# Residue replacements in a nanobody against a bacterial aspartyl protease

The target is a bacterial aspartyl protease, possibly a single domain of it.

Target sequence: MRIYKVQRIGGLMIVKAYLKGPEAIAYPKLLIDTGSTYTIIAQEILESIGCSPALAEERKRIVTASGYEMLPVVKVQRFSCLGCSVENGHVLAHTFPFGTYVDGLLGMDFLQRFLIDIRPFSGEVILRCETGKKKN

Starting nanobody, numbered sequentially along its chain: EVQLVESGGGLVQTGDSLRLSCAASGSIDGFNWDAWFRQAPGKQRELVARVSRKGRQYYADFAKVRFTISRDTAKQTVYLQMSSLRPEDTAVYYCAVFREGKLYWGQGTQVTVSS

Folding the sequences together gives this model.
């Protein structure tokens, strides 16, 4: 069991992630978002590490306030966040407006595999990454 | 901290050429990529071209024939030479630098191509 301090901006809880592609590593800031089914990363970050959304062969539907959007599924070599790693992971790509504080959303596709305790008052997240459960 | 200033945009006619410039100030050590992105109204931003630290170039399909990215490291400046411009190239063009896991952006320069 590990305790993580998160960055708080207003009521939002933000964590830094590690994202490895064929050409570079990025450290996107992600909003912890239990309301999002998928982890979503700014498409420009994915482009910069060699993970082009334009080459995606799969899309997934997300629900927004204005209806549905189809977002490309992008393969990355490694995604790590909150002390847990996923090799050969998949994320969705989207454009985030300039002026937002975050580079993406950490969604339930990542979070649902943990016992997670979110403590907004102290700005802490407590979770356990399952021992030896990494995707190859 | 990197600060980026684009220039060279404007209103041109179909078939014209433009050269966009992006001057970087501050330290450029440790950067992985210099790039140009564009965004037309109501559309998502898209990569136009990028160039690595070692000079390797990558172009989006629409740009491969008509656009050329280049870099002058002594001046810390990245260029986008655009030729045979078409109305669909109308957009705000942004310079970006990817360094140590972060993207830095310029303010953008408007390119408008009239028919």
């Amino acid at each position: 069991m590990r305790i993580y301090k998160v960055q708080r901006i207003g009521g939002l809880m933000i964590v830094k992630a590690y994202l490895k592609g064929p050409e570079a590593i990025a450290y996107p800031k992600l909003l912890i978002d239990t309301g999002s089914t998928y982890t979503i990363i700014a498409q420009e970050i994915l482009e910069s590490i060699g993970c082009s959304p334009a080459l995606a062969e799969e899309r997934k539907r997300i629900v927004t306030a204005s209806g549905y959007e189809m977002l490309p599924v992008v393969k990355v070599q490694r995604f790590s966040c909150l002390g847990c790693s996923v090799e050969n992971g998949h994320v969705l790509a989207h454009t985030f407006p300039f002026g937002t504080y975050v580079d993406g959303l950490l969604g339930m596709d990542f979070l649902q595999r943990f016992l997670i305790d979110i403590r907004p008052f102290s700005g802490e997240v407590i979770l356990r990454c399952e021992t030896g459960k990494k995707k190859n | 901290e990197v600060q980026l200033v684009e220039s060279g945009g404007g209103l041109v006619q179909t078939g014209d050429s433009l050269r966009l410039s992006c001057a970087a100030s501050g330290s450029i050590d440790g950067f992985n990529w210099d790039a140009w992105f564009r965004q037309a109204p109501g559309k998502q931003r898209e990569l136009v071209a990028r160039v690595s630290r070692k000079g390797r170039q990558y172009y989006a399909d629409f740009a491969k024939v008509r656009f050329t990215i280049s870099r002058d490291t002594a001046k810390q400046t990245v260029y986008l030479q655009m030729s045979s411009l078409r109305p669909e190239d109308t957009a705000v063009y942004y310079c970006a630098v990817f360094r140590e896991g972060k993207l830095y952006w310029g303010q953008g320069t408007q390119v408008t191509v009239s028919s």

All structures and changes in binding described here are computed predictions, and none has been confirmed by measurement.

## The CDR2 face

The first candidate carries Arg50Trp/Tyr58Val, and the predicted result is a large setback against the starting design, which serves as the reference until a candidate outperforms it. In the reference, binder Arg50 forms salt bridges with target Glu23 and Glu47 and a hydrogen bond to the Glu47 backbone, while binder Tyr58 only grazes target Ser52. The candidate cannot be placed reliably on the target. Loss of a positive charge between acidic side chains is a plausible cause, although the two replacements are not separated.

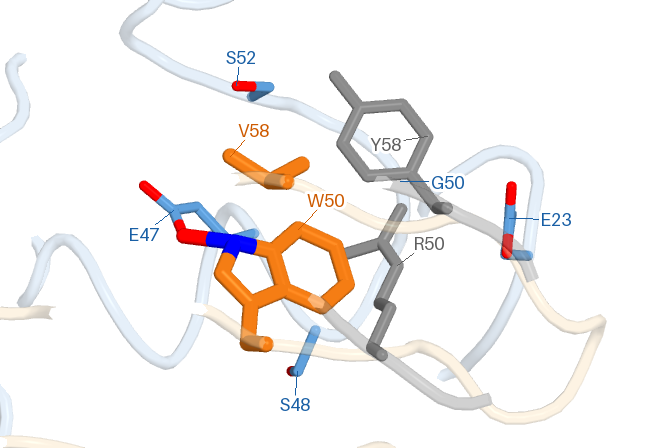
Arg50Trp/Tyr58Val beside target Glu23, Glu47 and Ser52, with old side chains in gray, new ones in orange and target residues in blue. Only one of the repeated predictions is pictured each time, with dashes for its possible hydrogen bonds; the discussion ignores those that don't recur across predictions.

## CDR3 beside target Tyr27 and Ile45

Gly101Trp leaves the nanobody a far weaker predicted binder. The backbone of binder Gly101 hydrogen-bonds to the backbone of target Tyr27, at the end of a strand, and with tryptophan no dependable binding geometry emerges. Such a bond requires the main chains to approach closely, which suggests that there is little room for an indole ring.

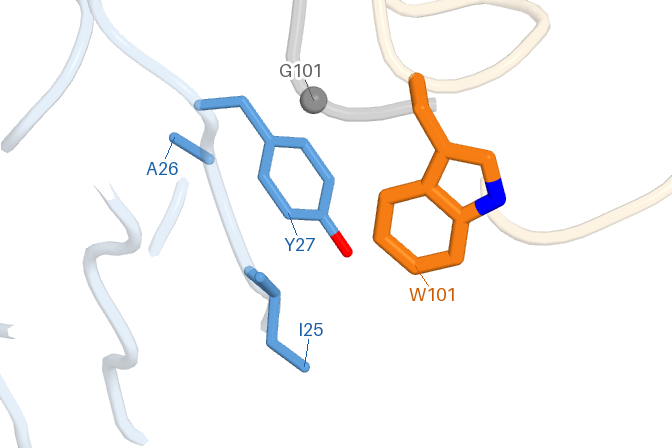
Gly101Trp laid onto the reference pose, with target Ile25, Ala26 and Tyr27.

Gly101Val/Leu103Tyr is expected to weaken binding severely. Binder Leu103 normally rests against Glu44 and Ile45 on a target helix, but this candidate has no well-defined position on the target. Valine adds a branched side chain beside the backbone hydrogen bond, and tyrosine puts a larger, more polar ring against the helix. Either could disturb the fit.

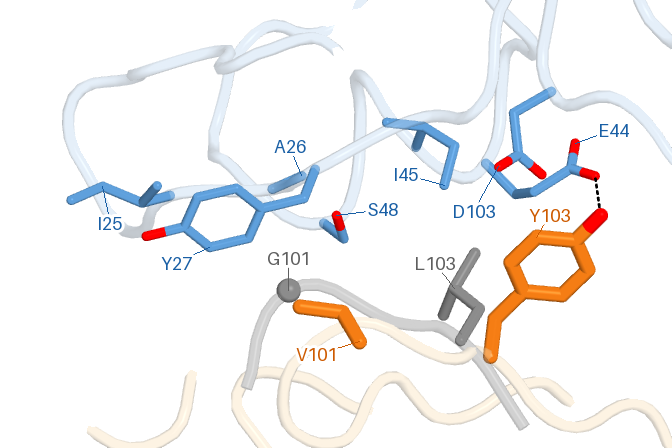
Gly101Val/Leu103Tyr, with target residues including Ala26, Tyr27, Glu44 and Ile45.

Leu103Asp strongly destabilizes the modelled complex. The new contacts cannot be read because the placement is uncertain, but the old ones suggest a reason. Aspartate removes the nonpolar surface that covers target Ile45 and brings a negative charge next to target Glu44.

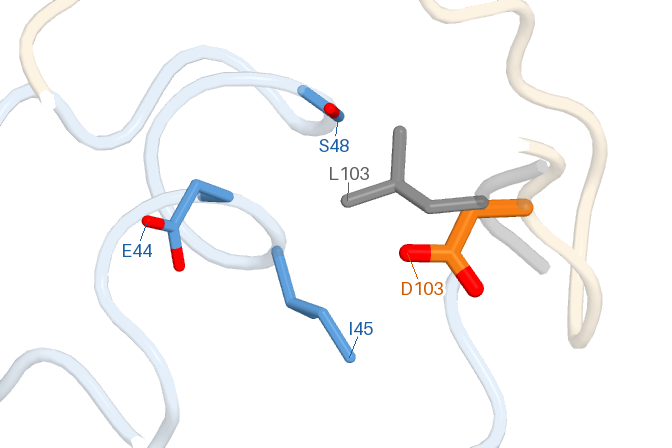
Leu103Asp laid onto the reference pose, with target Glu44, Ile45 and Ser48.

Against the reference, Gly101Ala/Leu103Met loses on predicted binding by a wide margin. Both replacements are chemically mild, since alanine adds only a methyl group and methionine remains hydrophobic, yet no convincing complex results. The backbone contact with target Tyr27, the packing against the helix, or both may depend on exact shape.

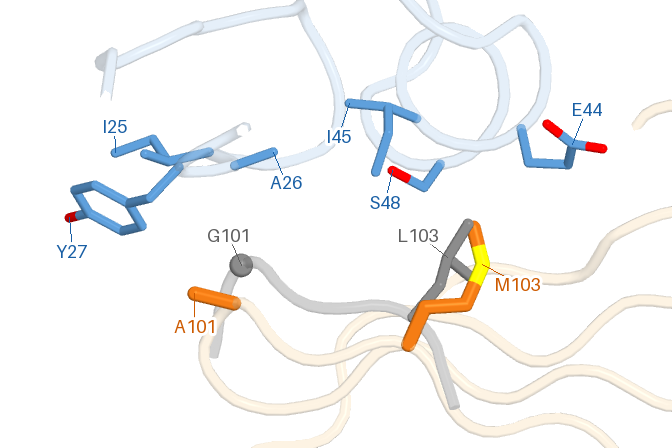
Gly101Ala/Leu103Met, with target residues including Ile25, Tyr27, Glu44 and Ile45.

## The CDRs around target Ala24 and Ser48

Asn32Leu/Arg50Ser amounts to a major downgrade in predicted binding. In the reference, binder Asn32 of CDR1 only brushes target Ala24, whereas serine at position 50 cannot reproduce the salt bridges to target Glu23 and Glu47. The candidate's orientation on the target is unresolved. Both candidates lacking Arg50 thus fare badly, which points to the arginine, although each carries a second replacement.

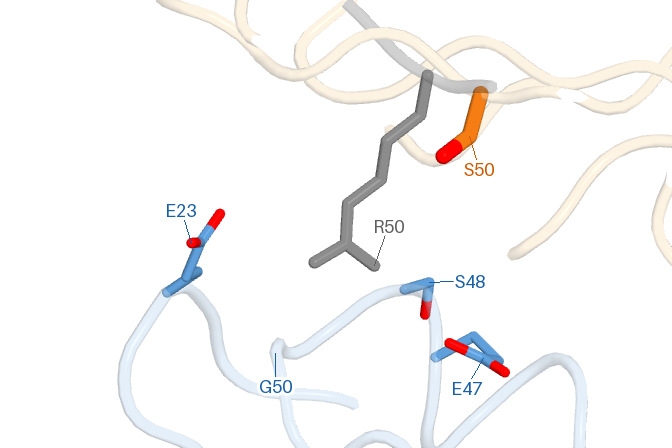
Arg50Ser, with target Glu23, Glu47, Ser48 and Gly50.

For Phe98Leu the predicted result is an improvement, and this candidate becomes the reference. Binder Phe98 in CDR3 lies against target Ala24, Ala26, Ser48 and Ile49, and leucine keeps only the Ser48 contact. Binder Trp33 meanwhile moves its packing from target Glu23 to Glu47. The reduced contact does not explain the gain, though a smaller hydrophobic side chain may let its neighbors settle more comfortably.

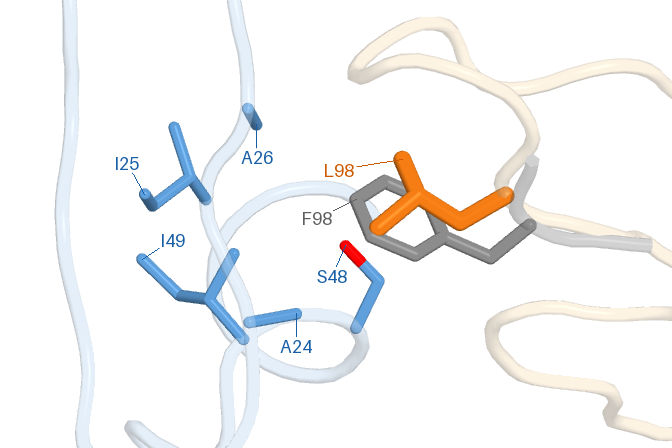
Phe98Leu, with target Ala24, Ile25, Ala26, Ser48 and Ile49.

## The CDR2 edge and CDR3 contacts

Tyr58Asn makes the nanobody a weaker predicted binder and is not carried forward. Neither the tyrosine in the current reference nor the asparagine holds a persistent contact with the target, but binder Trp33 loses its packing against target Glu47. The effect may be indirect, with the aromatic ring supporting nearby binder side chains.

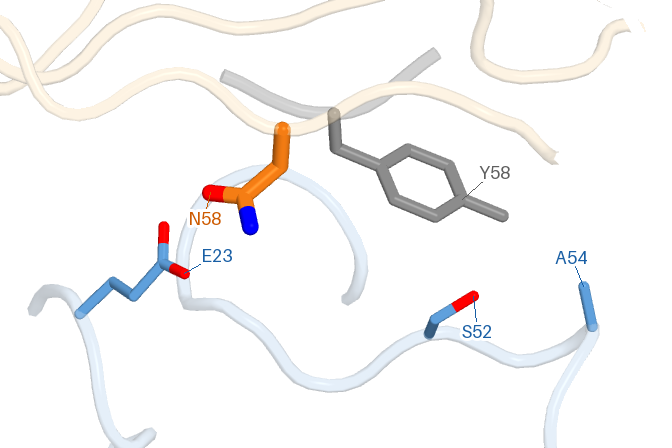
Tyr58Asn, with target Glu23, Ser52 and Ala54.

Leu103Tyr, now on its own, is expected to weaken binding sharply. Where leucine sits against target Glu44 and Ile45, tyrosine gives no reliable arrangement, even with binder Gly101 intact. Since a small charged residue and a large aromatic one both fare badly here, the site appears to suit a medium-sized aliphatic side chain.

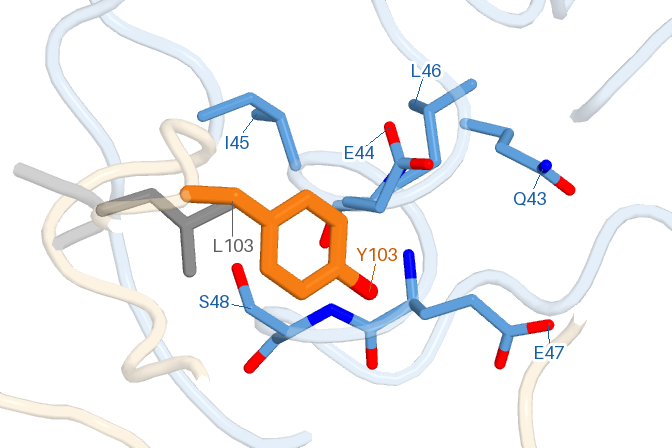
Leu103Tyr laid onto the reference pose, with target residues Gln43 through Ser48.

Ser52Gly/Gly101Ser greatly destabilizes the predicted complex. Binder Ser52 makes only a glancing contact with target Glu23 in the reference, and the candidate's own contacts cannot be assigned with confidence. Crowding at position 101 would agree with the earlier candidates, but added CDR2 flexibility from the new glycine could also contribute.

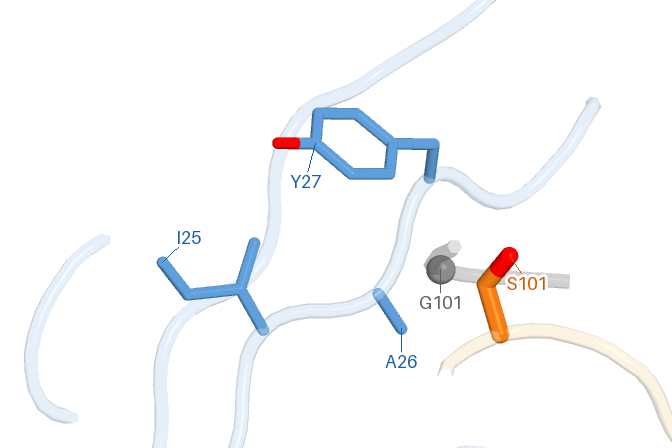
Gly101Ser, with target Ile25, Ala26 and Tyr27.

Against the reference, Asn32Thr/Leu98Phe roughly ties on predicted binding, so Asn32 and Leu98 stay. The restored phenylalanine regains target Ala24, Ala26 and Ile49, and binder Thr32 lightly touches target Glu23 and Ala24. Binder Trp33 shifts back from target Glu47 to Glu23. In the framework, Phe37 gains packing against target Glu47 and Gln44 gains a hydrogen bond to target His94, but binder Arg50 loses its salt bridge to Glu47.

These gains and losses may offset each other, or Thr32 may compensate for the phenylalanine. In either case, broader contact at position 98 does not translate into better predicted binding.

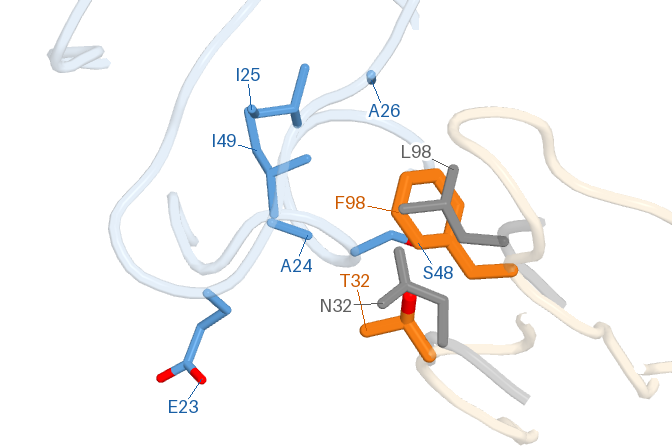
Asn32Thr/Leu98Phe, with target residues including Glu23, Ala24, Ala26, Ser48 and Ile49.

## The interface periphery

Arg53Lys/Arg99Tyr amounts to a major upgrade in predicted binding, and both replacements pass into the reference. Neither position, in CDR2 and CDR3 respectively, has a lasting target contact before or after. The only change noted at the interface is that binder Arg50 loses its hydrogen bond to the backbone of target Glu47, so the contacts do not account for the gain. Altered loop conformation or charge distribution is possible, and neither replacement can be credited alone.

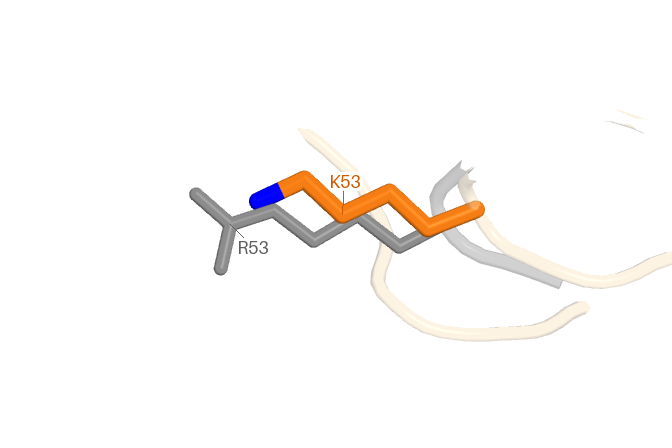
Arg53Lys, with no target residue near enough to be drawn.

For Lys102Arg the predicted result is an essentially neutral change, and the reference keeps its lysine. Binder Lys102 does not engage the target consistently, while the arginine comes near the like charge of target Lys29. The replacement conserves charge and adds no favorable contact, which is consistent with the tie.

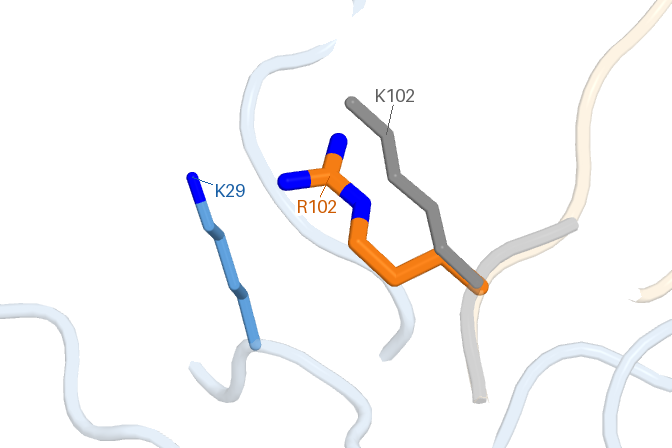
Lys102Arg, with target Lys29.

## CDR3 and CDR1 at the target strand and helix

Gly101His leaves the nanobody a much weaker predicted binder. Histidine lies against target Ile25 and Tyr27 and hydrogen-bonds to the Ile25 backbone, but the main-chain bond to Tyr27 is gone. The new contacts apparently do not make up for the close backbone pairing that glycine allows, an interpretation that fits every other candidate altered at this position.

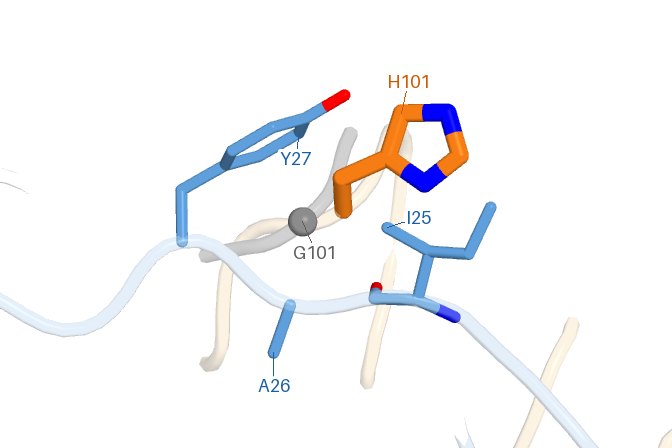
Gly101His, with target Ile25, Ala26 and Tyr27.

Leu98Ala is expected to weaken binding greatly. Leucine packs against target Ser48, whereas alanine scarcely reaches it, and the nanobody shifts on the target. Taken with the phenylalanine candidates, this suggests that position 98 needs a minimum of hydrophobic bulk to hold the orientation. Leucine and phenylalanine supply it, and a methyl group does not.

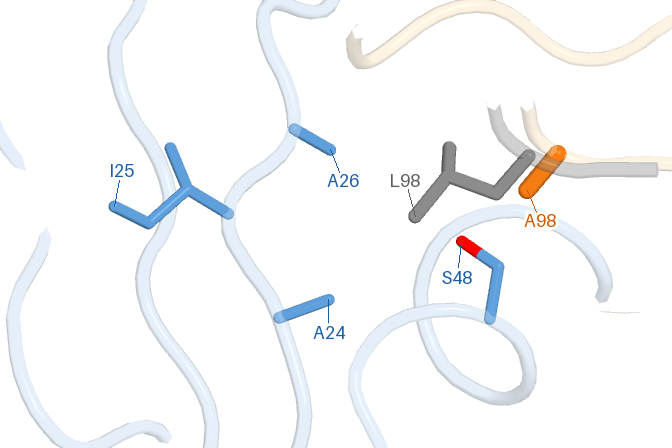
Leu98Ala, with target Ala24, Ile25, Ala26 and Ser48.

Trp33Thr/Glu100Arg strongly stabilizes the modelled complex, and this candidate becomes the reference. Binder Trp33 lies against target Glu47 and Ser48, while the smaller threonine keeps the Ser48 packing and hydrogen-bonds to that residue's backbone. Binder position 100 only skims target Tyr27, whether as glutamate or arginine. Nearby, binder Arg50 gives up its salt bridge to target Glu23, regains its hydrogen bond to the Glu47 backbone, packs against target Gly50 and hydrogen-bonds to target Ser52.

Removing the indole may let Arg50 settle against the end of the helix, and exchanging a negative charge for a positive one may suit the acidic site. The contributions of the two replacements are not isolated.

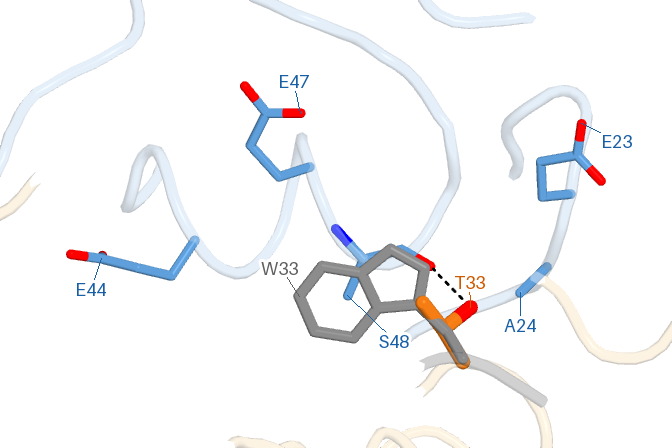
Trp33Thr, with target Glu23, Ala24, Glu44, Glu47 and Ser48.

## The whole interface

The best design overall carries Trp33Thr/Arg53Lys/Phe98Leu/Arg99Tyr/Glu100Arg. It is predicted to bind far better than the starting nanobody, and its interface is modelled with confidence.

Final sequence: EVQLVESGGGLVQTGDSLRLSCAASGSIDGFNTDAWFRQAPGKQRELVARVSKKGRQYYADFAKVRFTISRDTAKQTVYLQMSSLRPEDTAVYYCAVLYRGKLYWGQGTQVTVSS

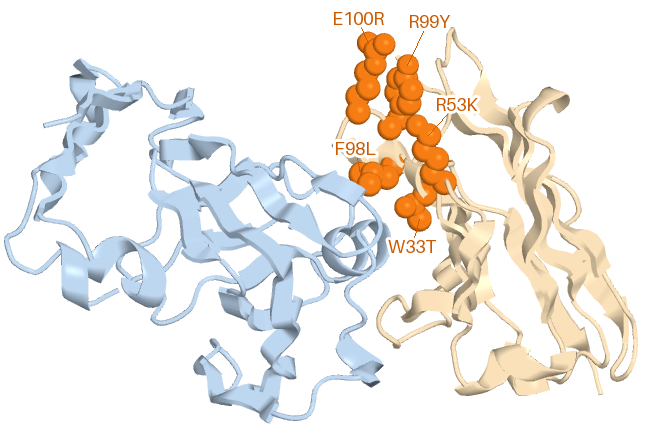
The final complex, with the target in pale blue, the binder in pale orange and the side chains that differ from the start as orange spheres.

The predictions favor a binder that covers the target helix around Glu44 to Ser48 and pairs its CDR3 backbone with target Tyr27. The clearest preferences are in CDR3: glycine at 101, leucine at 103 against target Glu44 and Ile45, and a substantial hydrophobic residue at 98, where leucine does at least as well as phenylalanine.

In CDR2, the favored design meets target Glu47 with Arg50, and target Glu23 with binder Arg56 and Ser52, while Tyr58 rests on target Ser52. A small polar Thr33 is favored together with Arg100, as is Lys53 together with Tyr99, but each is supported only as a pair.

The binder framework also carries much of the modelled interface, although no candidate varies it. Its Phe37, Leu47, Tyr94 and Trp105 provide hydrophobic surface for target Glu44, Glu47 and Phe98. Binder Arg45 forms a salt bridge with target Glu44 and a hydrogen bond to the backbone of target Phe96.

The predictions argue against adding a side chain at binder position 101, placing aspartate or tyrosine at 103, shrinking 98 to alanine, exchanging Tyr58 for asparagine and, less directly, removing the charge at 50. They favor preserving the close fit of CDR3 over adding bulk for the sake of further contacts.